Side-chain changes in a nanobody against a DUF4595 protein

This site on a DUF4595 domain-containing protein from Chryseobacterium poses a mixed chemical problem. Its strands and loops set aromatic and aliphatic side chains among polar and charged ones, so a binder must cover greasy surface without leaving buried polar groups unpartnered. All structures and binding effects described here come from a predictive model, and none is measured.

Target sequence: MLSCSGSNDETVDETQDLQPDKAYAFYVDTPYSGNTFVNNFHYQFTYENGDLKTFSLPTATFTLLYQNNQVKIVQGNYYVLHTIKNNRPIKSEFYDYSSVLFKTKLYSYSKGTVAVHEKEGNKDAYMTFYFNSDNNLIKQEMVVQKDGLNLGMYTSIYSDYDKAKNPFVKLGLVNDILFIKSLSTNNFRKIETSYESFTNQDIPTKIYNCVYKYDSNGQVLLYHPL

Starting nanobody: QVQLVESGGGLVQAGGSLRLSCAASGYTSSILNMGWFRQAPGKEREGVAAMGIYDDSTLYADSVKGRFTISRDKGKNTVYLQMDSLKPEDTATYYCAAQSVNRLGTFSYQWGQGTQVTVSS

The predicted pose of the binder on its target:
């Protein structure tokens, strides 16, 4: 060929994180397609220099501001401060429209695991996320407390991965559900969740299937004709 | 926690008007938006109108544009739905809803109990 540039950077395209500009709310707010809750809107996302710049609900636009080791998400007087290390959050602080700190998250990263402590008022959640050697999310354990008392533990098992790139990798700071979805290399399509109560009856395993649509190149479509 | 109380439903002839109201109480400094959903028998619940509490932005379902108007009382945490030119197809239970920033971006609404609107032909 005329331009045999030995560099051949075609791997850049295959390794580049996806930047979806729209997503139906049922892909964003829940791990399950086919949710019976009626959803008449979609999220919109914009990017600048490869970074998420805004995300929008129907009646609100949130702006991400990048400064040093922090990402600030702002809408009016509401804001979240994410403290970032190695392109991952290590702390998140949530302030309401009265500038009151109401939720914190602390993140710890180890080989094959991520641990998150969430505190909101008198409630605490201690989460551990487990990954296989392909860096796919395989399990979450979450111990929940109220007023310092252990209430129980949720266990979620993730499986049935597709072979597509994860479309959520740049969206992990948007909300808690997208944080979970952003952690896996490929998209899990099956979730088995159970709850073991320390004070009451257990909840038996529930199975949830996540159904996606794909384009002709095998990439996930988060916005498409219904 | 936010509590929502609707009022203003009733029976009206086609072409008539009704005004719904919804008062929010409790942890209201967390409210991102408030709005109205409706559900007719045998149908799924659908969005009707919503208002961003901080910036007063509005959103309407196509089926109600130009006929319904959402508004709020800035001195109170109360939203209103003015429903004009009502049609029998507008018959439903109408639910007030509020979405909180403490569940930013999550599919989580606080719901009122609902108020019946019946439009006779």
């Amino acid at each position: 060929m005329l331009s045999c540039s030995g560099s051949n950077d075609e791997t850049v395209d295959e390794t580049q994180d996806l930047q979806p500009d729209k997503a139906y709310a049922f892909y964003v707010d829940t791990p399950y397609s086919g949710n019976t809750f009626v959803n008449n809107f979609h999220y919109q996302f914009t990017y600048e220099n490869g970074d998420l710049k805004t995300f929008s609900l129907p009646t609100a636009t949130f702006t991400l501001l990048y400064q040093n080791n922090q990402v600030k998400i702002v809408q009016g007087n509401y804001y979240v401060l994410h403290t970032i290390k190695n392109n991952r959050p290590i702390k998140s602080e949530f302030y309401d429209y009265s500038s009151v700190l109401f939720k914190t998250k602390l993140y710890s990263y180890s080989k094959g695991t991520v641990a998150v402590h969430e505190k909101e008022g008198n409630k605490d959640a201690y989460m551990t996320f487990y990954f296989n050697s392909d860096n796919n999310l395989i399990k979450q354990e979450m111990v929940v407390q109220k007023d310092g008392l252990n209430l129980g533990m949720y266990t979620s098992i993730y499986s049935d991965y597709d072979k597509a790139k994860n479309p959520f990798v740049k969206l992990g700071l948007v909300n808690d559900i997208l944080f979970i979805k952003s952690l896996s290399t490929n998209n899990f399509r099956k979730i088995e969740t159970s709850y073991e109560s320390f004070t009451n009856q257990d909840i038996p395993t529930k199975i949830y299937n996540c159904v996606y649509k794909y384009d002709s190149n095998g990439q996930v479509l988060l916005y498409h004709p219904l | 926690q936010v509590q929502l109380v609707e009022s203003g439903g009733g029976l009206v002839q086609a072409g008539g008007s009704l005004r719904l109201s919804c008062a929010a109480s409790g942890y209201t400094s967390s409210i991102l938006n408030m709005g109205w959903f409706r559900q007719a028998p045998g149908k799924e619940r659908e969005g009707v109108a919503a208002m961003g509490i901080y910036d007063d932005s509005t959103l309407y379902a196509d089926s109600v544009k130009g006929r319904f108007t959402i508004s709020r009382d800035k001195g109170k945490n109360t939203v209103y739905l003015q429903m004009d030119s009502l049609k029998p197809e507008d018959t439903a239970t109408y639910y007030c809803a509020a979405q909180s920033v403490n569940r930013l971006g999550t599919f989580s609404y606080q719901w009122g109990q609902g108020t019946q609107v019946t439009v006779s032909s």

Residues are numbered sequentially along each chain, not by an antibody scheme. Every substitution is in the nanobody, and each candidate is compared with the parent sequence, the best design so far.

Candidate 1. F107W, in CDR3, is evaluated for its effect on binding, and the predicted call is unfavorable. The phenylalanine has no consistent partner, whereas tryptophan rests against target P31 and Y32. Elsewhere, binder Y54 leaves target G76, and binder R103 gains a salt bridge to target E120 but approaches the similarly charged target K103. These costs may outweigh the added contact.

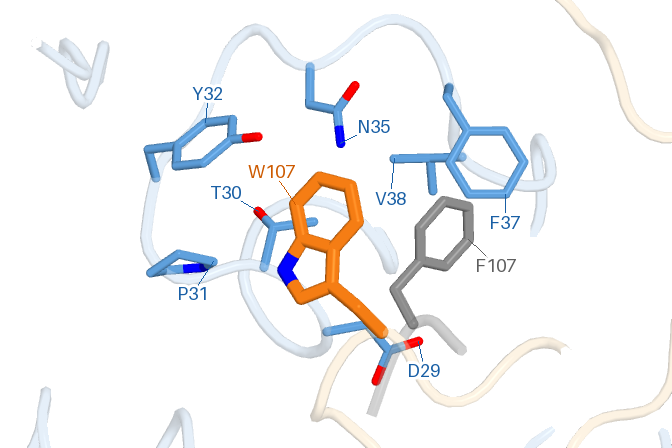
F107W near target P31 and Y32, with the old side chain gray, the new one orange and target residues blue. These views use one predicted model apiece and draw its polar contacts as dashes; the text follows the consensus of the predictions, so the two can differ.

Candidate 2. Computed against the parent sequence, the CDR2 pair A50E+Y54S is positive for binding. A50 only grazes target T59, while the longer glutamate lies against it. Y54 gives up its contacts with target G76 and Y97, and the small serine hydrogen-bonds to target Q75. The pose shifts, bringing binder L32 onto target Y97 and drawing binder N102 away from target F102 and E120. A better polar fit for CDR2 is plausible, though neither substitution can be credited alone. Both are carried forward.

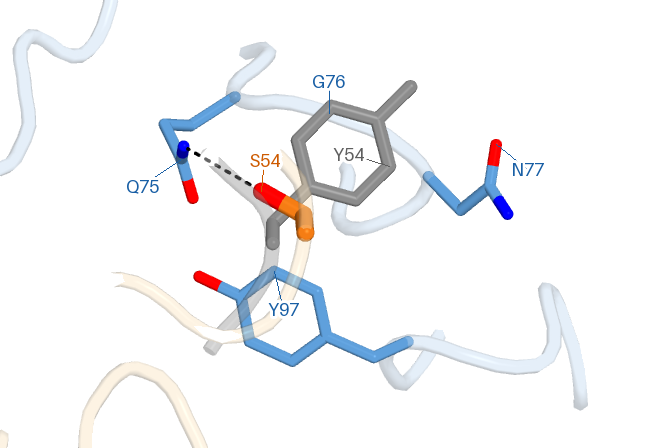
Y54S beside target Q75, G76 and Y97.

Candidate 3. The affinity of Y27F+S30T, in CDR1, is estimated to be far lower than that of the parent sequence. Y27 touches and hydrogen-bonds to target D96, but phenylalanine, lacking the hydroxyl, keeps no stable contact. T30 meets target D96 and F102, where S30 only brushes target Y97. As the pose moves, binder F107 also loses target Y78. The missing hydroxyl is a likely cause, although the pair does not isolate it.

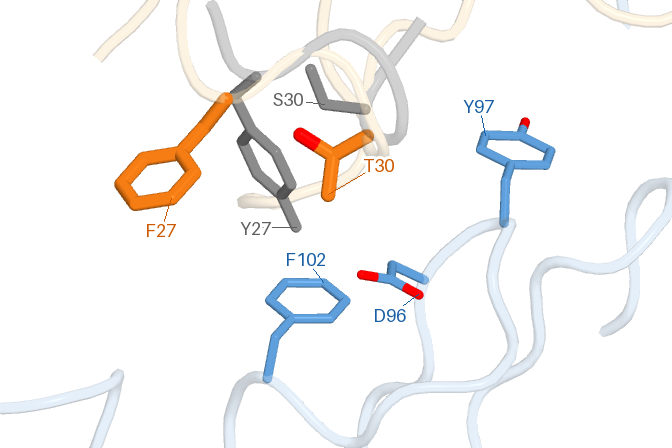
Y27F+S30T with target D96, Y97 and F102.

Candidate 4. For S29Y+L104W, the predicted effect on binding is strongly unfavorable. In the parent, S29 of CDR1 hydrogen-bonds to target D96 and pairs backbones with target Y97. L104 of CDR3 lies against target D176 and I177, with a backbone hydrogen bond to the former. The variant cannot be placed reliably, and either large ring might crowd a close backbone approach.

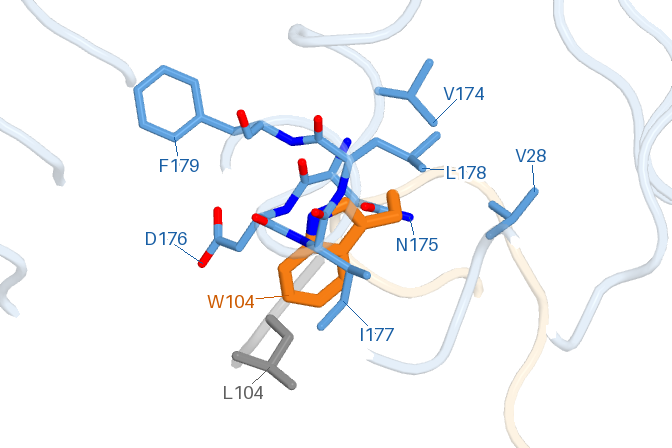
L104W laid onto the parent's pose near target D176 and I177.

Candidate 5. S30D+L32I, in CDR1, computes as strongly negative for binding. The parent's S30 skims target Y97, and its L32 sits among target A60, F62 and Y97. No trustworthy arrangement emerges for the variant. Aspartate may be repelled by nearby target D96, or isoleucine's branch close to the backbone may fit the hydrophobic patch poorly.

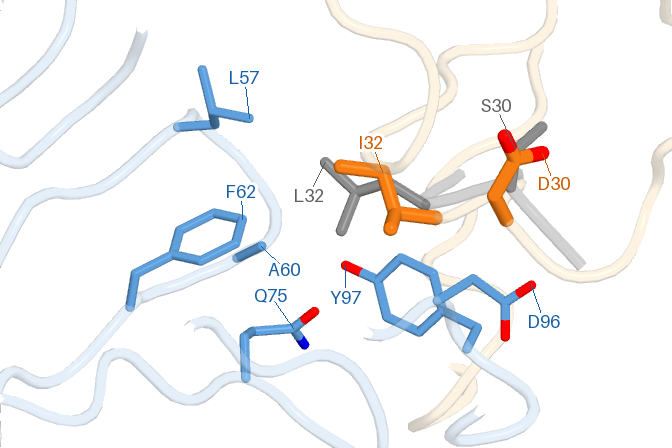
S30D+L32I overlaid on the parent's pose, with target A60, F62, D96 and Y97.

Candidate 6. The F107L variant's estimated affinity is far below the parent's. In the current pose, F107 of CDR3 nestles against target L57, F62 and Y78; with leucine, the binding mode becomes uncertain. Hydrophobicity alone seems insufficient, perhaps because leucine lacks the broad, flat face that suits aromatic neighbors.

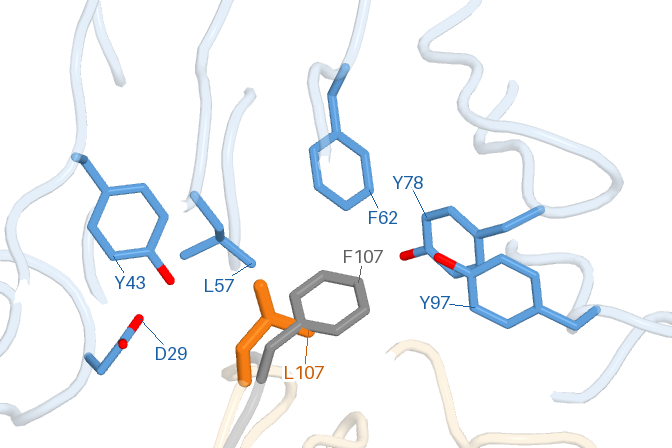
F107L on the parent's pose, facing target L57, F62 and Y78.

Candidate 7. S29E+L59F receives a strongly unfavorable prediction for binding. It alters both the CDR1 serine bonded to target D96 and Y97 and the CDR2 leucine resting on target T59. The new contacts cannot be assigned with confidence. Glutamate beside target D96 suggests charge repulsion, but the bulkier phenylalanine could contribute too.

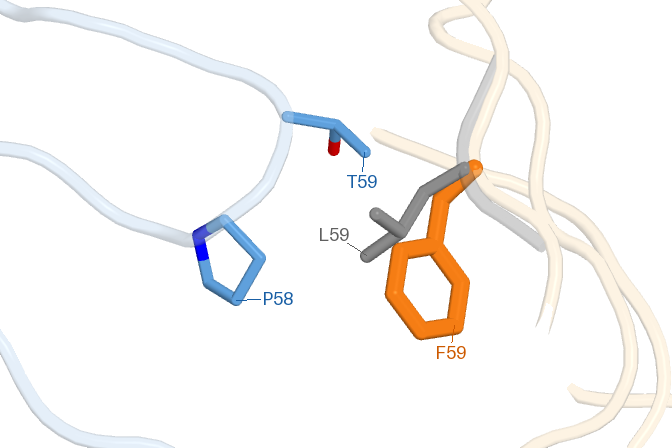
L59F superimposed on the parent's pose beside target P58 and T59.

Candidate 8. Computed against the parent sequence, L32Y in CDR1 is strongly negative for binding. Tyrosine keeps leucine's contacts with target F62 and Y97 and trades target A60 for L57. The nanobody shifts, gaining framework contacts with target F37 and V38 while CDR3 loses backbone hydrogen bonds to target K103 and D176. The larger ring appears to be accommodated at the expense of another loop.

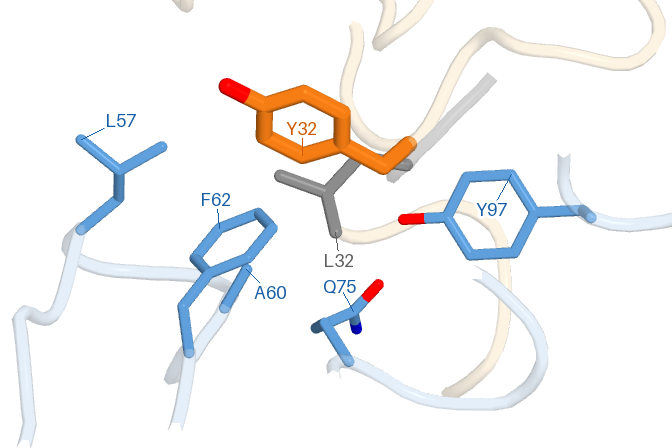
L32Y among target L57, A60, F62 and Y97.

Candidate 9. The affinity of F107M+Y109R, in CDR3, is estimated to be far lower than the parent's. Beforehand, F107 covers target L57, F62 and Y78, and Y109 leans on target F41. Afterward, the model finds no dependable placement. Exchanging rigid rings for flexible chains, one of them charged, probably weakens the hydrophobic fit, though their separate effects are unknown.

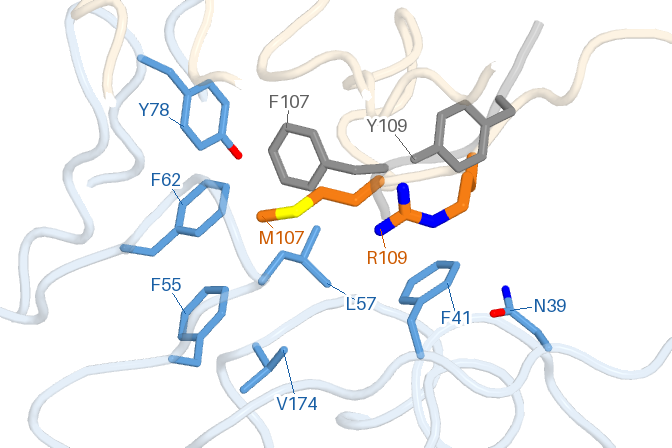
F107M+Y109R with target F41, L57, F62 and Y78.

Candidate 10. N33P+S57K is evaluated for binding, and the predicted call is strongly unfavorable. N33 in CDR1 hydrogen-bonds to target T59, and S57 in CDR2 bonds to that residue's backbone. The variant's pose is unresolved. Proline removes the side-chain amide and constrains the backbone, which could explain the loss, but lysine's share cannot be separated.

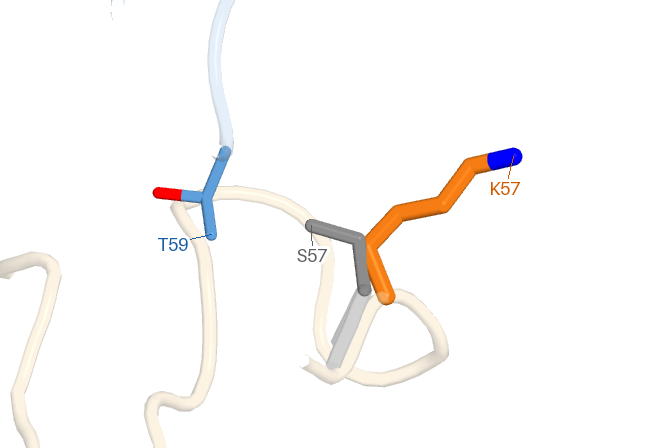
S57K laid onto the parent's pose next to target T59.

Candidate 11. S29N, in CDR1, computes as strongly negative for binding. Backbone pairing with target Y97 survives, but asparagine merely touches target D96 where serine hydrogen-bonds to it. Together with the tyrosine and glutamate candidates, this suggests that the position needs a small, precisely placed hydroxyl.

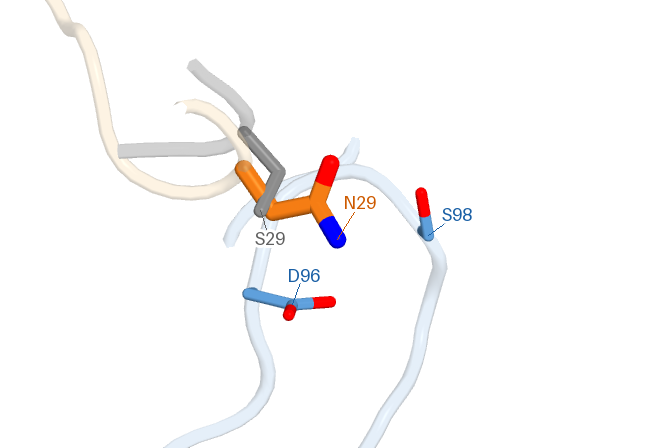
S29N near target D96 and S98.

Candidate 12. The S57R variant's affinity is estimated to be higher than that of the parent sequence. Serine's bond to the target T59 backbone gives way to an arginine that lies along target T59 and A60 and hydrogen-bonds to target T61. Its long stem and polar tip probably let CDR2 reach more of this surface. The pose adjusts: binder V101 and N102 regain target Y97 and F102, respectively, while binder L32 leaves target A60 and Y97. S57R is carried forward, and it argues against positive charge alone explaining candidate 10.

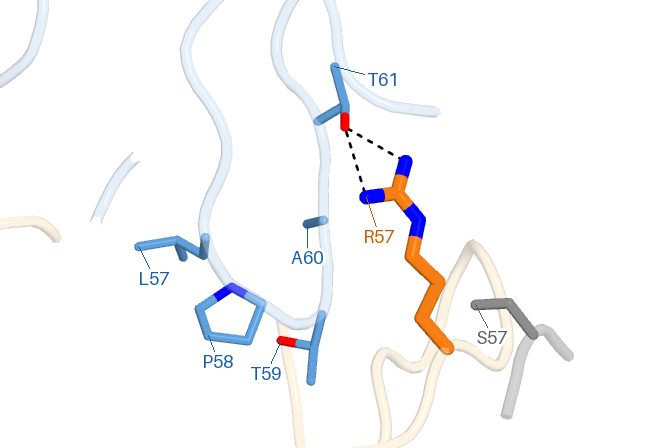
S57R alongside target T59, A60 and T61.

Candidate 13. For Y27D, in CDR1, the predicted call on binding is strongly unfavorable. Tyrosine lies against target D96 and hydrogen-bonds to it, whereas the aspartate variant has no reliable placement. A short acid probably lacks the reach and may also repel the target carboxylate.

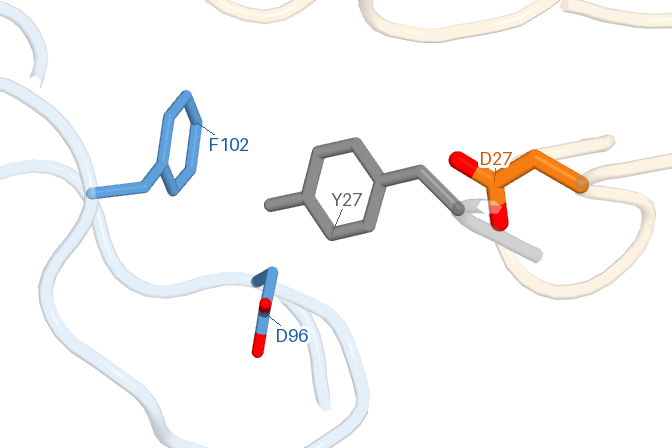
Y27D with target D96 and F102.

Candidate 14. Computed against the parent sequence, Y27E is strongly negative for binding. The same tyrosine partner of target D96 is removed, and the pose is again uncertain. An extra methylene offers no rescue, consistent with a preference for a neutral hydrogen-bond donor on a ring.

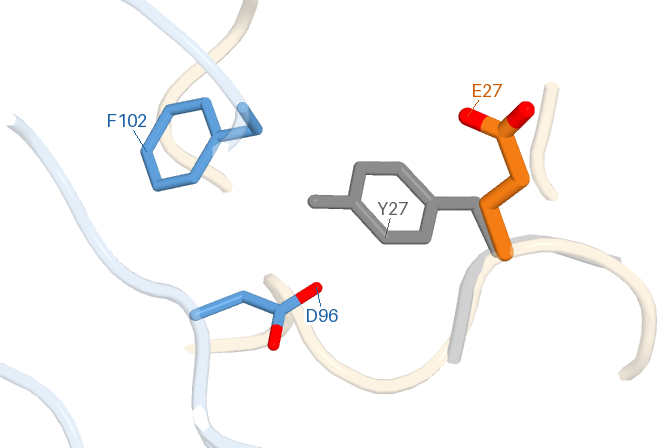
Y27E overlaid on the parent's pose near target D96 and F102.

Candidate 15. The affinity of S54P, in CDR2, is estimated to be lower than the parent's. Serine now only skirts target Q75, G76 and Y97, while proline sits more firmly against target Q75 and Y97. The contacts do not explain the decline; proline may restrict the loop's shape.

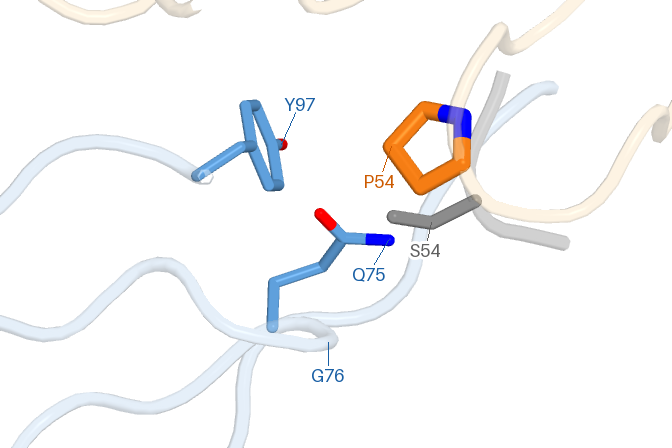
S54P beside target Q75, G76 and Y97.

Candidate 16. G52E, also in CDR2, draws a strongly unfavorable prediction for binding. Glycine makes only glancing contact with target T59, and the glutamate variant cannot be positioned confidently. There may be too little room for a charged side chain, or the loop may need glycine's flexibility.

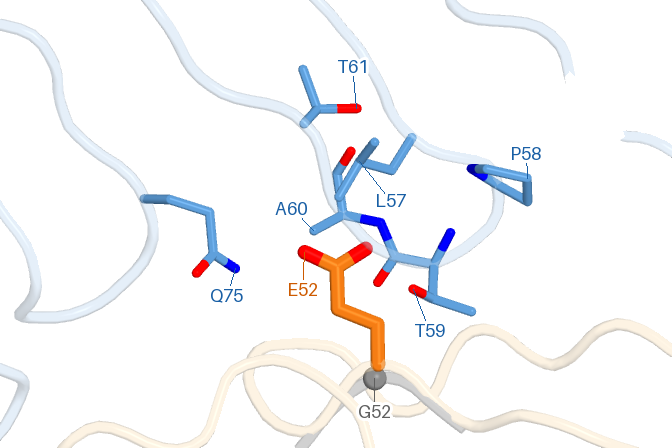
G52E on the parent's pose near target T59, A60 and T61.

The best design overall is A50E+Y54S+S57R, which has a confidently modelled interface and is predicted to bind far better than the starting nanobody.

Final sequence: QVQLVESGGGLVQAGGSLRLSCAASGYTSSILNMGWFRQAPGKEREGVAEMGISDDRTLYADSVKGRFTISRDKGKNTVYLQMDSLKPEDTATYYCAAQSVNRLGTFSYQWGQGTQVTVSS

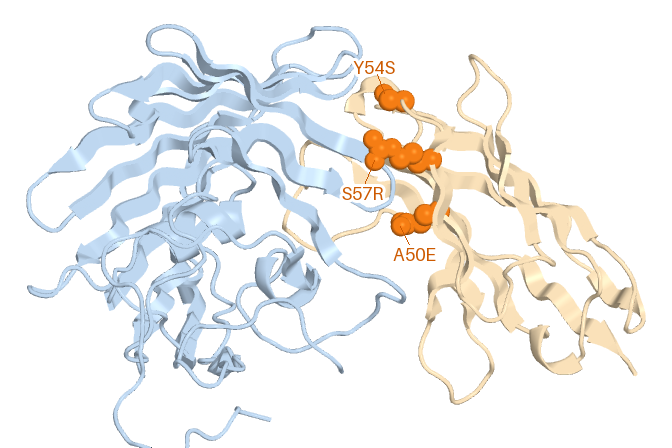
The final complex, with the target pale blue, the nanobody pale orange and the A50E+Y54S+S57R side chains as orange spheres.

The predictions favor a CDR1 that offers hydroxyls to target D96 from Y27 and S29, pairs backbones with target Y97, and sets the moderately sized L32 against target F62. In CDR2, they favor a long hydrogen-bond donor at 57 to reach target T61, the E50 and S54 combination, and glycine at 52. In CDR3, V101 covers target Y78, Y97 and F102, and N102 bonds to target E120. Phenylalanine is preferred at binder position 107, although its partners vary with the pose and are target D29 and T30 in the final model.

The predictions argue against acids at binder positions 27 and 52, larger side chains at 29, tyrosine at 32 and proline at 54. Added contact alone is a poor guide, because one substitution can rearrange how the other loops meet the target.